The target is the phosphocarrier protein HPr from a Clostridiales bacterium.

Target sequence: MLEKRIKVRTGVGLHARPAARLVAEAAKHSCRVTVEYGGRVADAKSILQVLALGVKDGEEILVRVEGDGDAEVLEALAACLDDSAGTEGNGRCCSS

Starting minibinder: SKKSSKSSAEALKELDKEVYPLVMELADTGDKAIARRLRRLLRRFLEENGGDSGLRELVERVLKTVADILG

This is the structural model for those sequences.
């Protein structure tokens, strides 16, 4: 089981498009996927529960993945929530 | 008679299956007519299943999100 706090960076929060993307990605895998926000827990495979969270842009959610391939699934889910085109430079060993 | 005996879990599952394609269309097109169809679907569900407080609360929160989309 892996869990990660992920900031929603979609510009609109967890509304129609980002919610649909998240649910579609979660449904591709047999892993158990949940999202926690504001003391509420939603099954990430249910569009109703995800929309009901009411997550706003810039807010953090806790994503939990249990099952095989949890690290890959978690990374894919995080990508659904970030439209900022992660250019976080970071300590790549590139000598620039 | 038509609504008797349906379990809350089955009703929620059916609603989820109906809602998902509408949300996908809304995400693709941004068409507010789709958001209004989704609102009508959710309101109809409340009329049929609103006696279950857990379902009512969940659907009411989704309606709030839809209202935000409609502006």
């Amino acid at each position: 089981m892996l869990e990660k706090r992920i900031k929603v960076r979609t510009g609109v929060g967890l509304h129609a498009r980002p919610a649909a993307r998240l649910v579609a990605e979660a449904a591709k895998h047999s892993c158990r996927v949940t999202v926690e926000y504001g003391g509420r827990v939603a099954d990430a495979k249910s569009i109703l529960q995800v929309l009901a969270l009411g997550v706003k842009d810039g807010e953090e959610i806790l994503v939990r993945v249990e099952g095989d391939g949890d690290a890959e699934v978690l990374e894919a889910l995080a990508a659904c929530l970030d439209d900022s085109a992660g250019t976080e430079g970071n300590g790549r060993c590139c000598s620039s | 008679s038509k609504k008797s005996s349906k379990s809350s879990a089955e009703a929620l599952k059916e609603l989820d299956k109906e809602v998902y394609p509408l949300v996908m269309e809304l995400a693709d097109t941004g068409d507010k007519a789709i958001a209004r169809r989704l609102r009508r679907l959710l309101r109809r569900f409340l009329e049929e299943n609103g006696g279950d407080s857990g379902l009512r609360e969940l659907v009411e929160r989704v309606l709030k999100t839809v209202a935000d989309i409609l502006g």

Every structure and binding effect that follows comes from computation rather than measurement.

## Trial 1: D68G

With D68G, predicted binding is unchanged. The aspartate, in binder helix 3, only grazes target H15, and glycine makes no steady contact, so there seems to be little to lose. The starting sequence remains the working design.

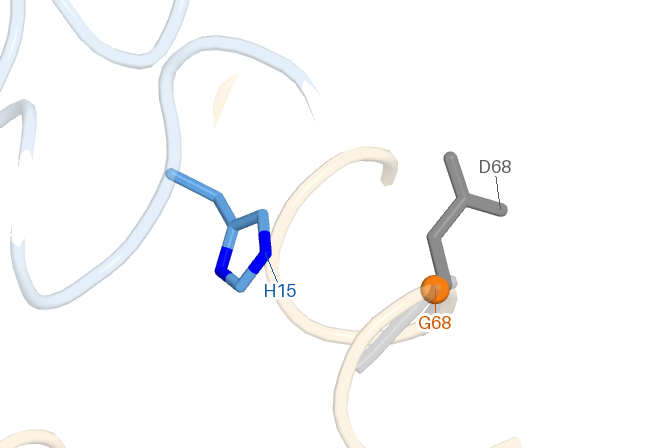
D68G beside target H15, with the old side chain gray, the new one orange and target residues blue. Only one of the repeated predictions is pictured each time, with dashes for its possible hydrogen bonds; the text follows the consensus of the predictions, so the two can differ.

## Trial 2: Y20I+R61Q

Y20I+R61Q is predicted to destabilize the complex. In helix 1, tyrosine lies against target V23 and I47, while isoleucine reaches only I47. In helix 3, glutamine removes a positive charge near target R40, but also loses contact with it. Binder T65 loses its hydrogen bond to the backbone of target L51. We cannot separate the swaps, and keep neither.

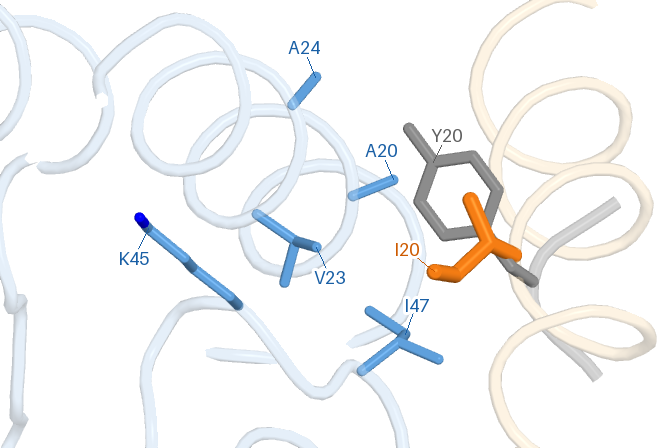
Y20I with target A20, V23, A24, K45 and I47.

## Trial 3: Y20R

Y20R leaves predicted binding where it was. Arginine gives up the ring's contacts with target V23 and I47 and hydrogen bonds to the backbone of target K45. A polar contact may be making up for nonpolar ones. Tyrosine stays.

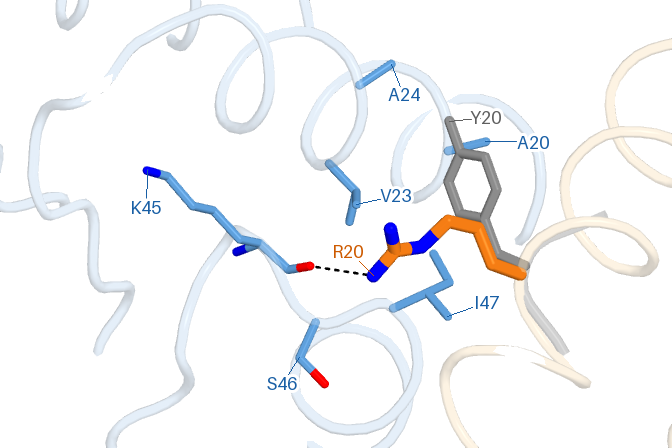
Y20R with target A20, V23, A24, K45, S46 and I47.

## Trial 4: Y20F+T65V

Predicted binding holds steady with Y20F+T65V. Phenylalanine adds target A20 and A24 to the surface that tyrosine covers. Valine, in helix 3, lacks threonine's hydroxyl and forfeits the hydrogen bond to target L51. A gain and a loss may cancel, or both may be minor. The pair is set aside.

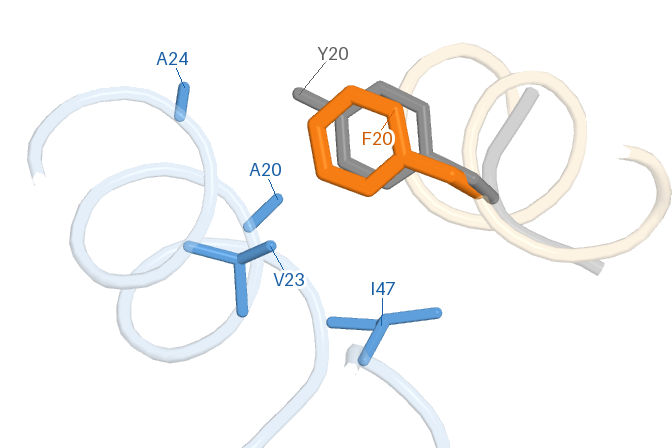
Y20F with target A20, V23, A24 and I47.

## Trial 5: I69T

I69T makes no real difference to predicted binding. Near the end of helix 3, isoleucine brushes target H15 and A16, and threonine brushes only H15. Such faint contacts probably contribute little, and we keep isoleucine.

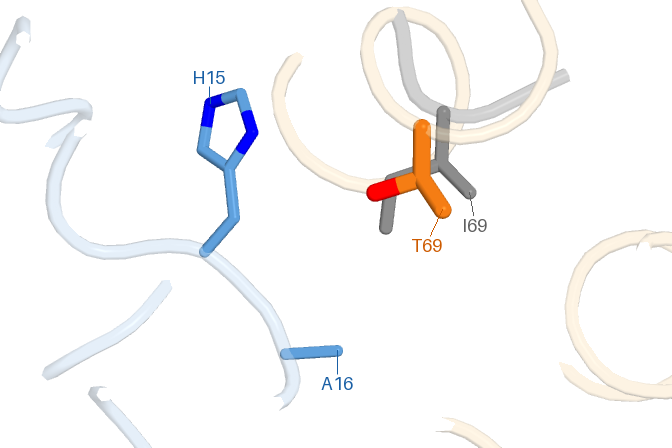
I69T beside target H15 and A16.

## Trial 6: L12N

For L12N, predicted binding is unchanged. This helix 1 leucine rests on target L48, whereas asparagine hydrogen bonds to target S46 and Q49. With greasy and polar partners both in reach, the position appears to accept either chemistry. Leucine remains.

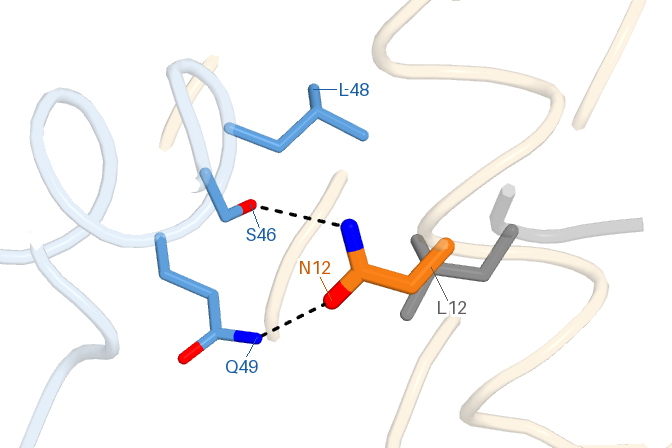
L12N among target S46, L48 and Q49.

## Trial 7: D16N+E47R

D16N+E47R is predicted to leave stability about the same. In helix 1, aspartate hydrogen bonds to target S46 and the backbone of I47. Asparagine preserves both bonds and adds one to the backbone of target L48, suggesting that hydrogen bonding matters more here than charge. Binder position 47, in helix 2, has no steady target contact either way. Neither swap is kept.

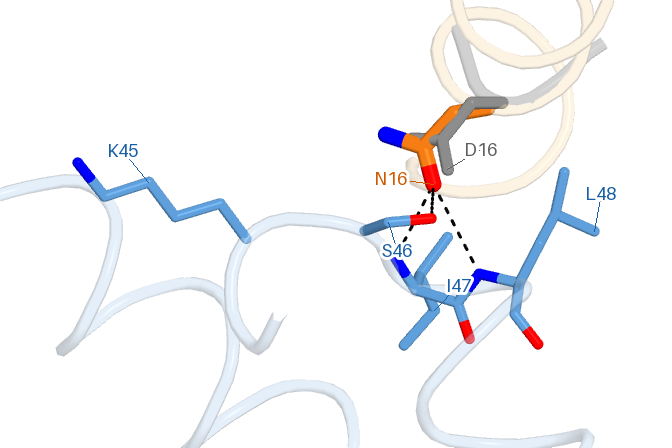
D16N with target K45, S46, I47 and L48.

## Trial 8: A27Y

A27Y reduces predicted binding. The helix 1 alanine sits against target A16 and R17, but tyrosine meets only R17. Binder M24 and L26 also lose their contacts with target A20 and A16, and binder T65 loses its hydrogen bond. The ring is probably too bulky for so close an approach, and alanine stays.

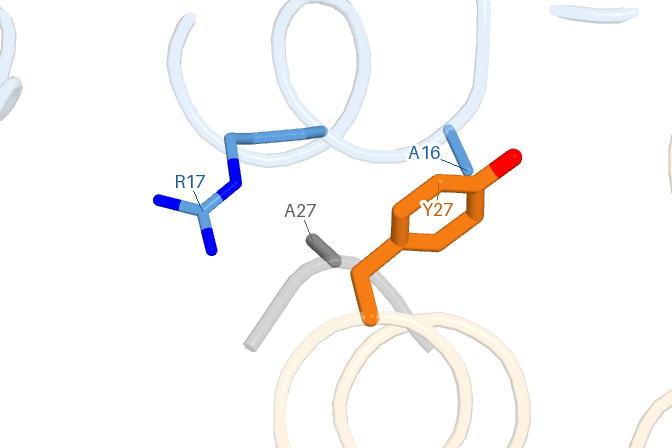
A27Y next to target A16 and R17.

## Trial 9: V23G+A27R

With V23G+A27R, predicted binding is reduced. Binder V23, in helix 1, nestles against target A16 and I47, and glycine leaves only faint contact with target A20 and I47. The new arginine hydrogen bonds through its backbone to target R17 and lies along A20 and R21, but loses A16. An empty pocket, a less stable helix or a bulky cation among arginines could each be responsible. We discard both swaps.

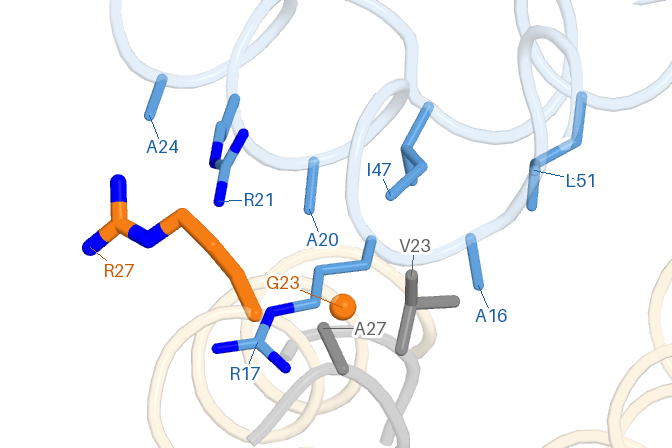
V23G+A27R with target A16, R17, A20, R21, A24, I47 and L51.

## Trial 10: Y20L+D68E

Y20L+D68E has no appreciable effect on predicted binding. Leucine keeps target I47 but loses target V23. The longer glutamate gains a hydrogen bond to target H15 and a salt bridge with K56, perhaps offsetting that loss. The working design is still the starting sequence.

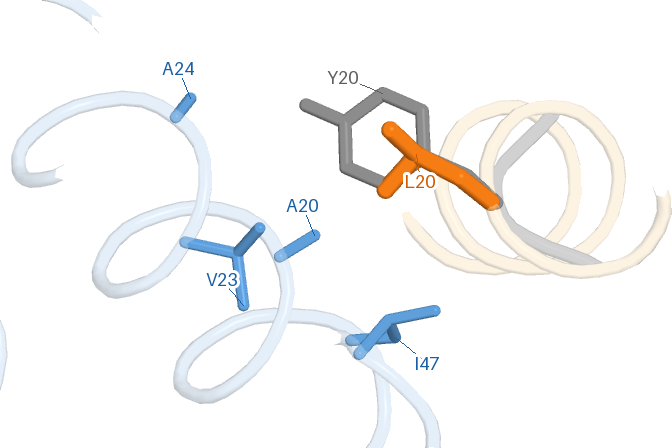
Y20L with target A20, V23, A24 and I47.

## Trial 11: K2P+M24A

K2P+M24A is predicted to stabilize the complex. Binder position 2 lies in a loop, with no steady target contact before or after. In helix 1, methionine leans on target A20, which alanine hardly reaches. The contacts do not explain the gain, although a smaller side chain might let the helix settle. Both swaps enter the working design.

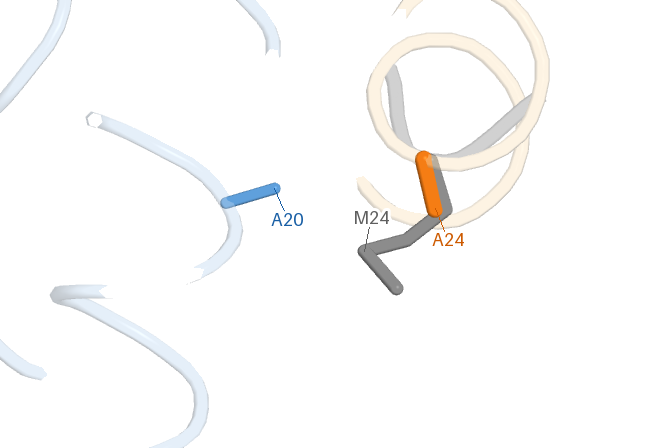
M24A facing target A20.

## Trial 12: Y20W+E57D

With Y20W+E57D, predicted binding is improved. In the working design, tyrosine now touches target A20, V23 and I47 and hydrogen bonds to the A20 backbone. Tryptophan loses that bond but extends across target A24 as well. In helix 3, the shorter aspartate gives up the salt bridge with target R40, while binder R61 gains a hydrogen bond to the backbone of target A52.

A broad ring plausibly suits this nonpolar patch. Still, phenylalanine reaches the same residues in trial 4 without a net gain, and tryptophan is never tested alone. We carry both swaps forward.

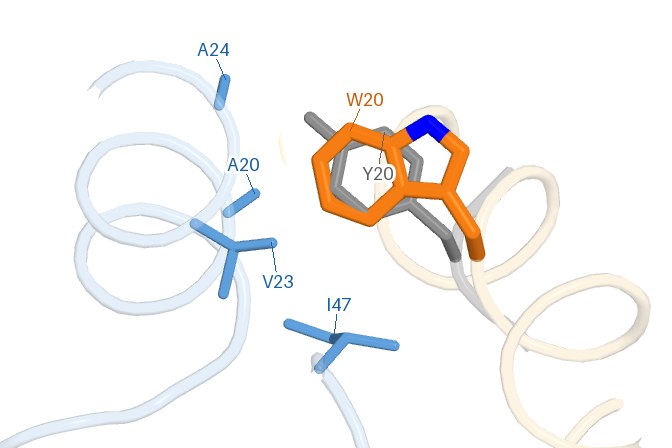
Y20W with target A20, V23, A24 and I47.

## Trial 13: V23A+L58Y

Predicted binding is sharply reduced by V23A+L58Y. Binder V23 now contacts target A16, I47 and L51, and alanine retains only I47. In helix 3, leucine touches target A52, while tyrosine also reaches L48 and Q49 and hydrogen bonds to the Q49 backbone. Yet binder L12 and A27 lose target L48 and A16, respectively. A cavity at one site or crowding at the other may outweigh the new contacts. Neither swap is retained.

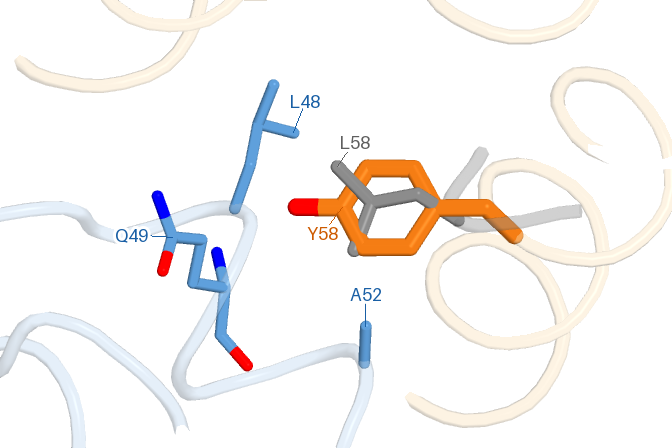
L58Y with target L48, Q49 and A52.

## Trial 14: V23L+R61Q

V23L+R61Q is predicted to destabilize the complex greatly. Leucine meets the same target residues as valine, though its different shape may fit less well. Glutamine still touches target A52, but loses the backbone hydrogen bond and the contact with target R40. R61Q also features in trial 2, hinting that arginine is useful despite the nearby like charge, though it is never swapped alone. The working design stands.

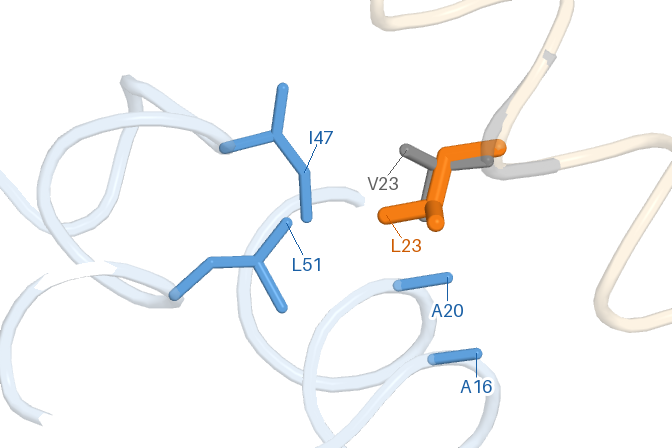
V23L with target A16, A20, I47 and L51.

## Trial 15: L42P+V62I

L42P+V62I brings a large reduction in predicted binding. Binder L42, in helix 2, only skims target L48, but a proline there could disrupt the helix and the binder's fold. In helix 3, valine fits against target L48, L51 and A52, and the larger isoleucine loses L51. Either could account for the drop, and both are rejected.

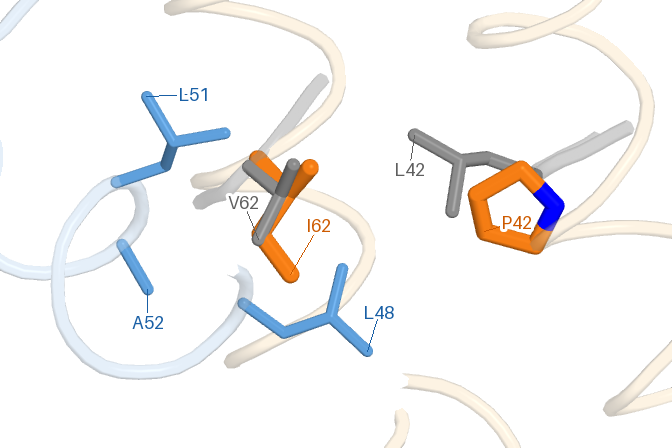
L42P+V62I with target L48, L51 and A52.

## Trial 16: E60R

E60R improves predicted binding. Neither side chain at this helix 3 position makes steady contact with the target, and neighboring binder R61 actually loses its hydrogen bond to target A52. The contacts offer no explanation, though the charge reversal might act within the binder. The swap joins the working design.

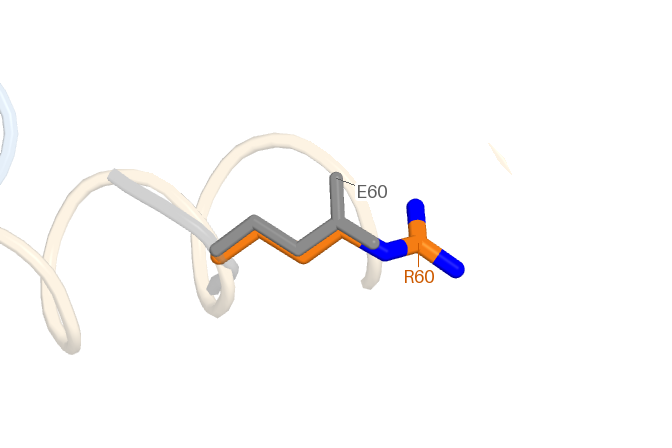
E60R, with no target residue near enough to be drawn.

## What the target wants

The best design carries K2P+Y20W+M24A+E57D+E60R. Its predicted binding is greatly improved over the start, and its interface is modelled with confidence.

Final minibinder: SPKSSKSSAEALKELDKEVWPLVAELADTGDKAIARRLRRLLRRFLEENGGDSGLRDLVRRVLKTVADILG

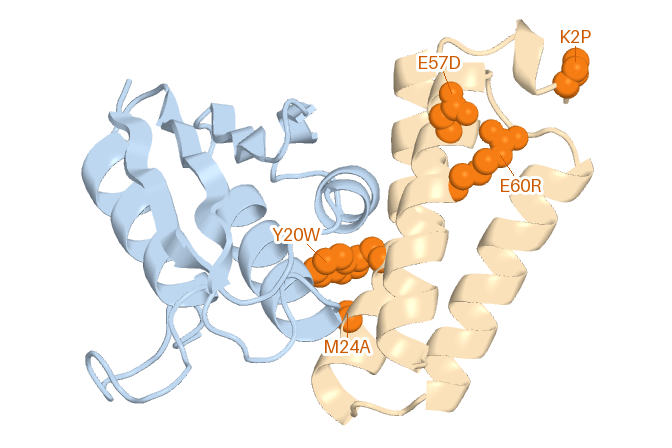
The whole final complex, with the target pale blue, the binder pale orange and side chains that differ from the start as orange spheres.

The predictions favor a close, largely nonpolar fit from binder helices 1 and 3. Binder L12, L15, V19, L58 and V62 gather around target L48. Binder V23 sits against target A16, I47 and L51, while binder L26 and A27 meet target A16. Valine looks safest at binder positions 23 and 62, leucine at 58 and alanine at 27. Position 20 tolerates several side chains, with the best design laying tryptophan over target A20, V23, A24 and I47, and placing a small alanine nearby at binder position 24.

Among polar contacts, the predictions favor aspartate or asparagine at binder position 16, hydrogen bonding to target S46 and the adjoining backbone. Binder R61 lies against target R40 and A52 and seems worth keeping. Binder T65 bonds to the target L51 backbone and binder D68 pairs with target K56, although these positions, like 12 and 69, appear tolerant in the earlier trials.

The clearest thing to avoid is a bulky ring at binder position 27. Resizing positions 23, 58 or 62, glutamine at 61 and proline in helix 2 also accompany reduced predicted binding, though only in paired swaps. Extra contacts alone do not ensure a predicted gain, and a position away from the interface, such as binder R60, can still matter.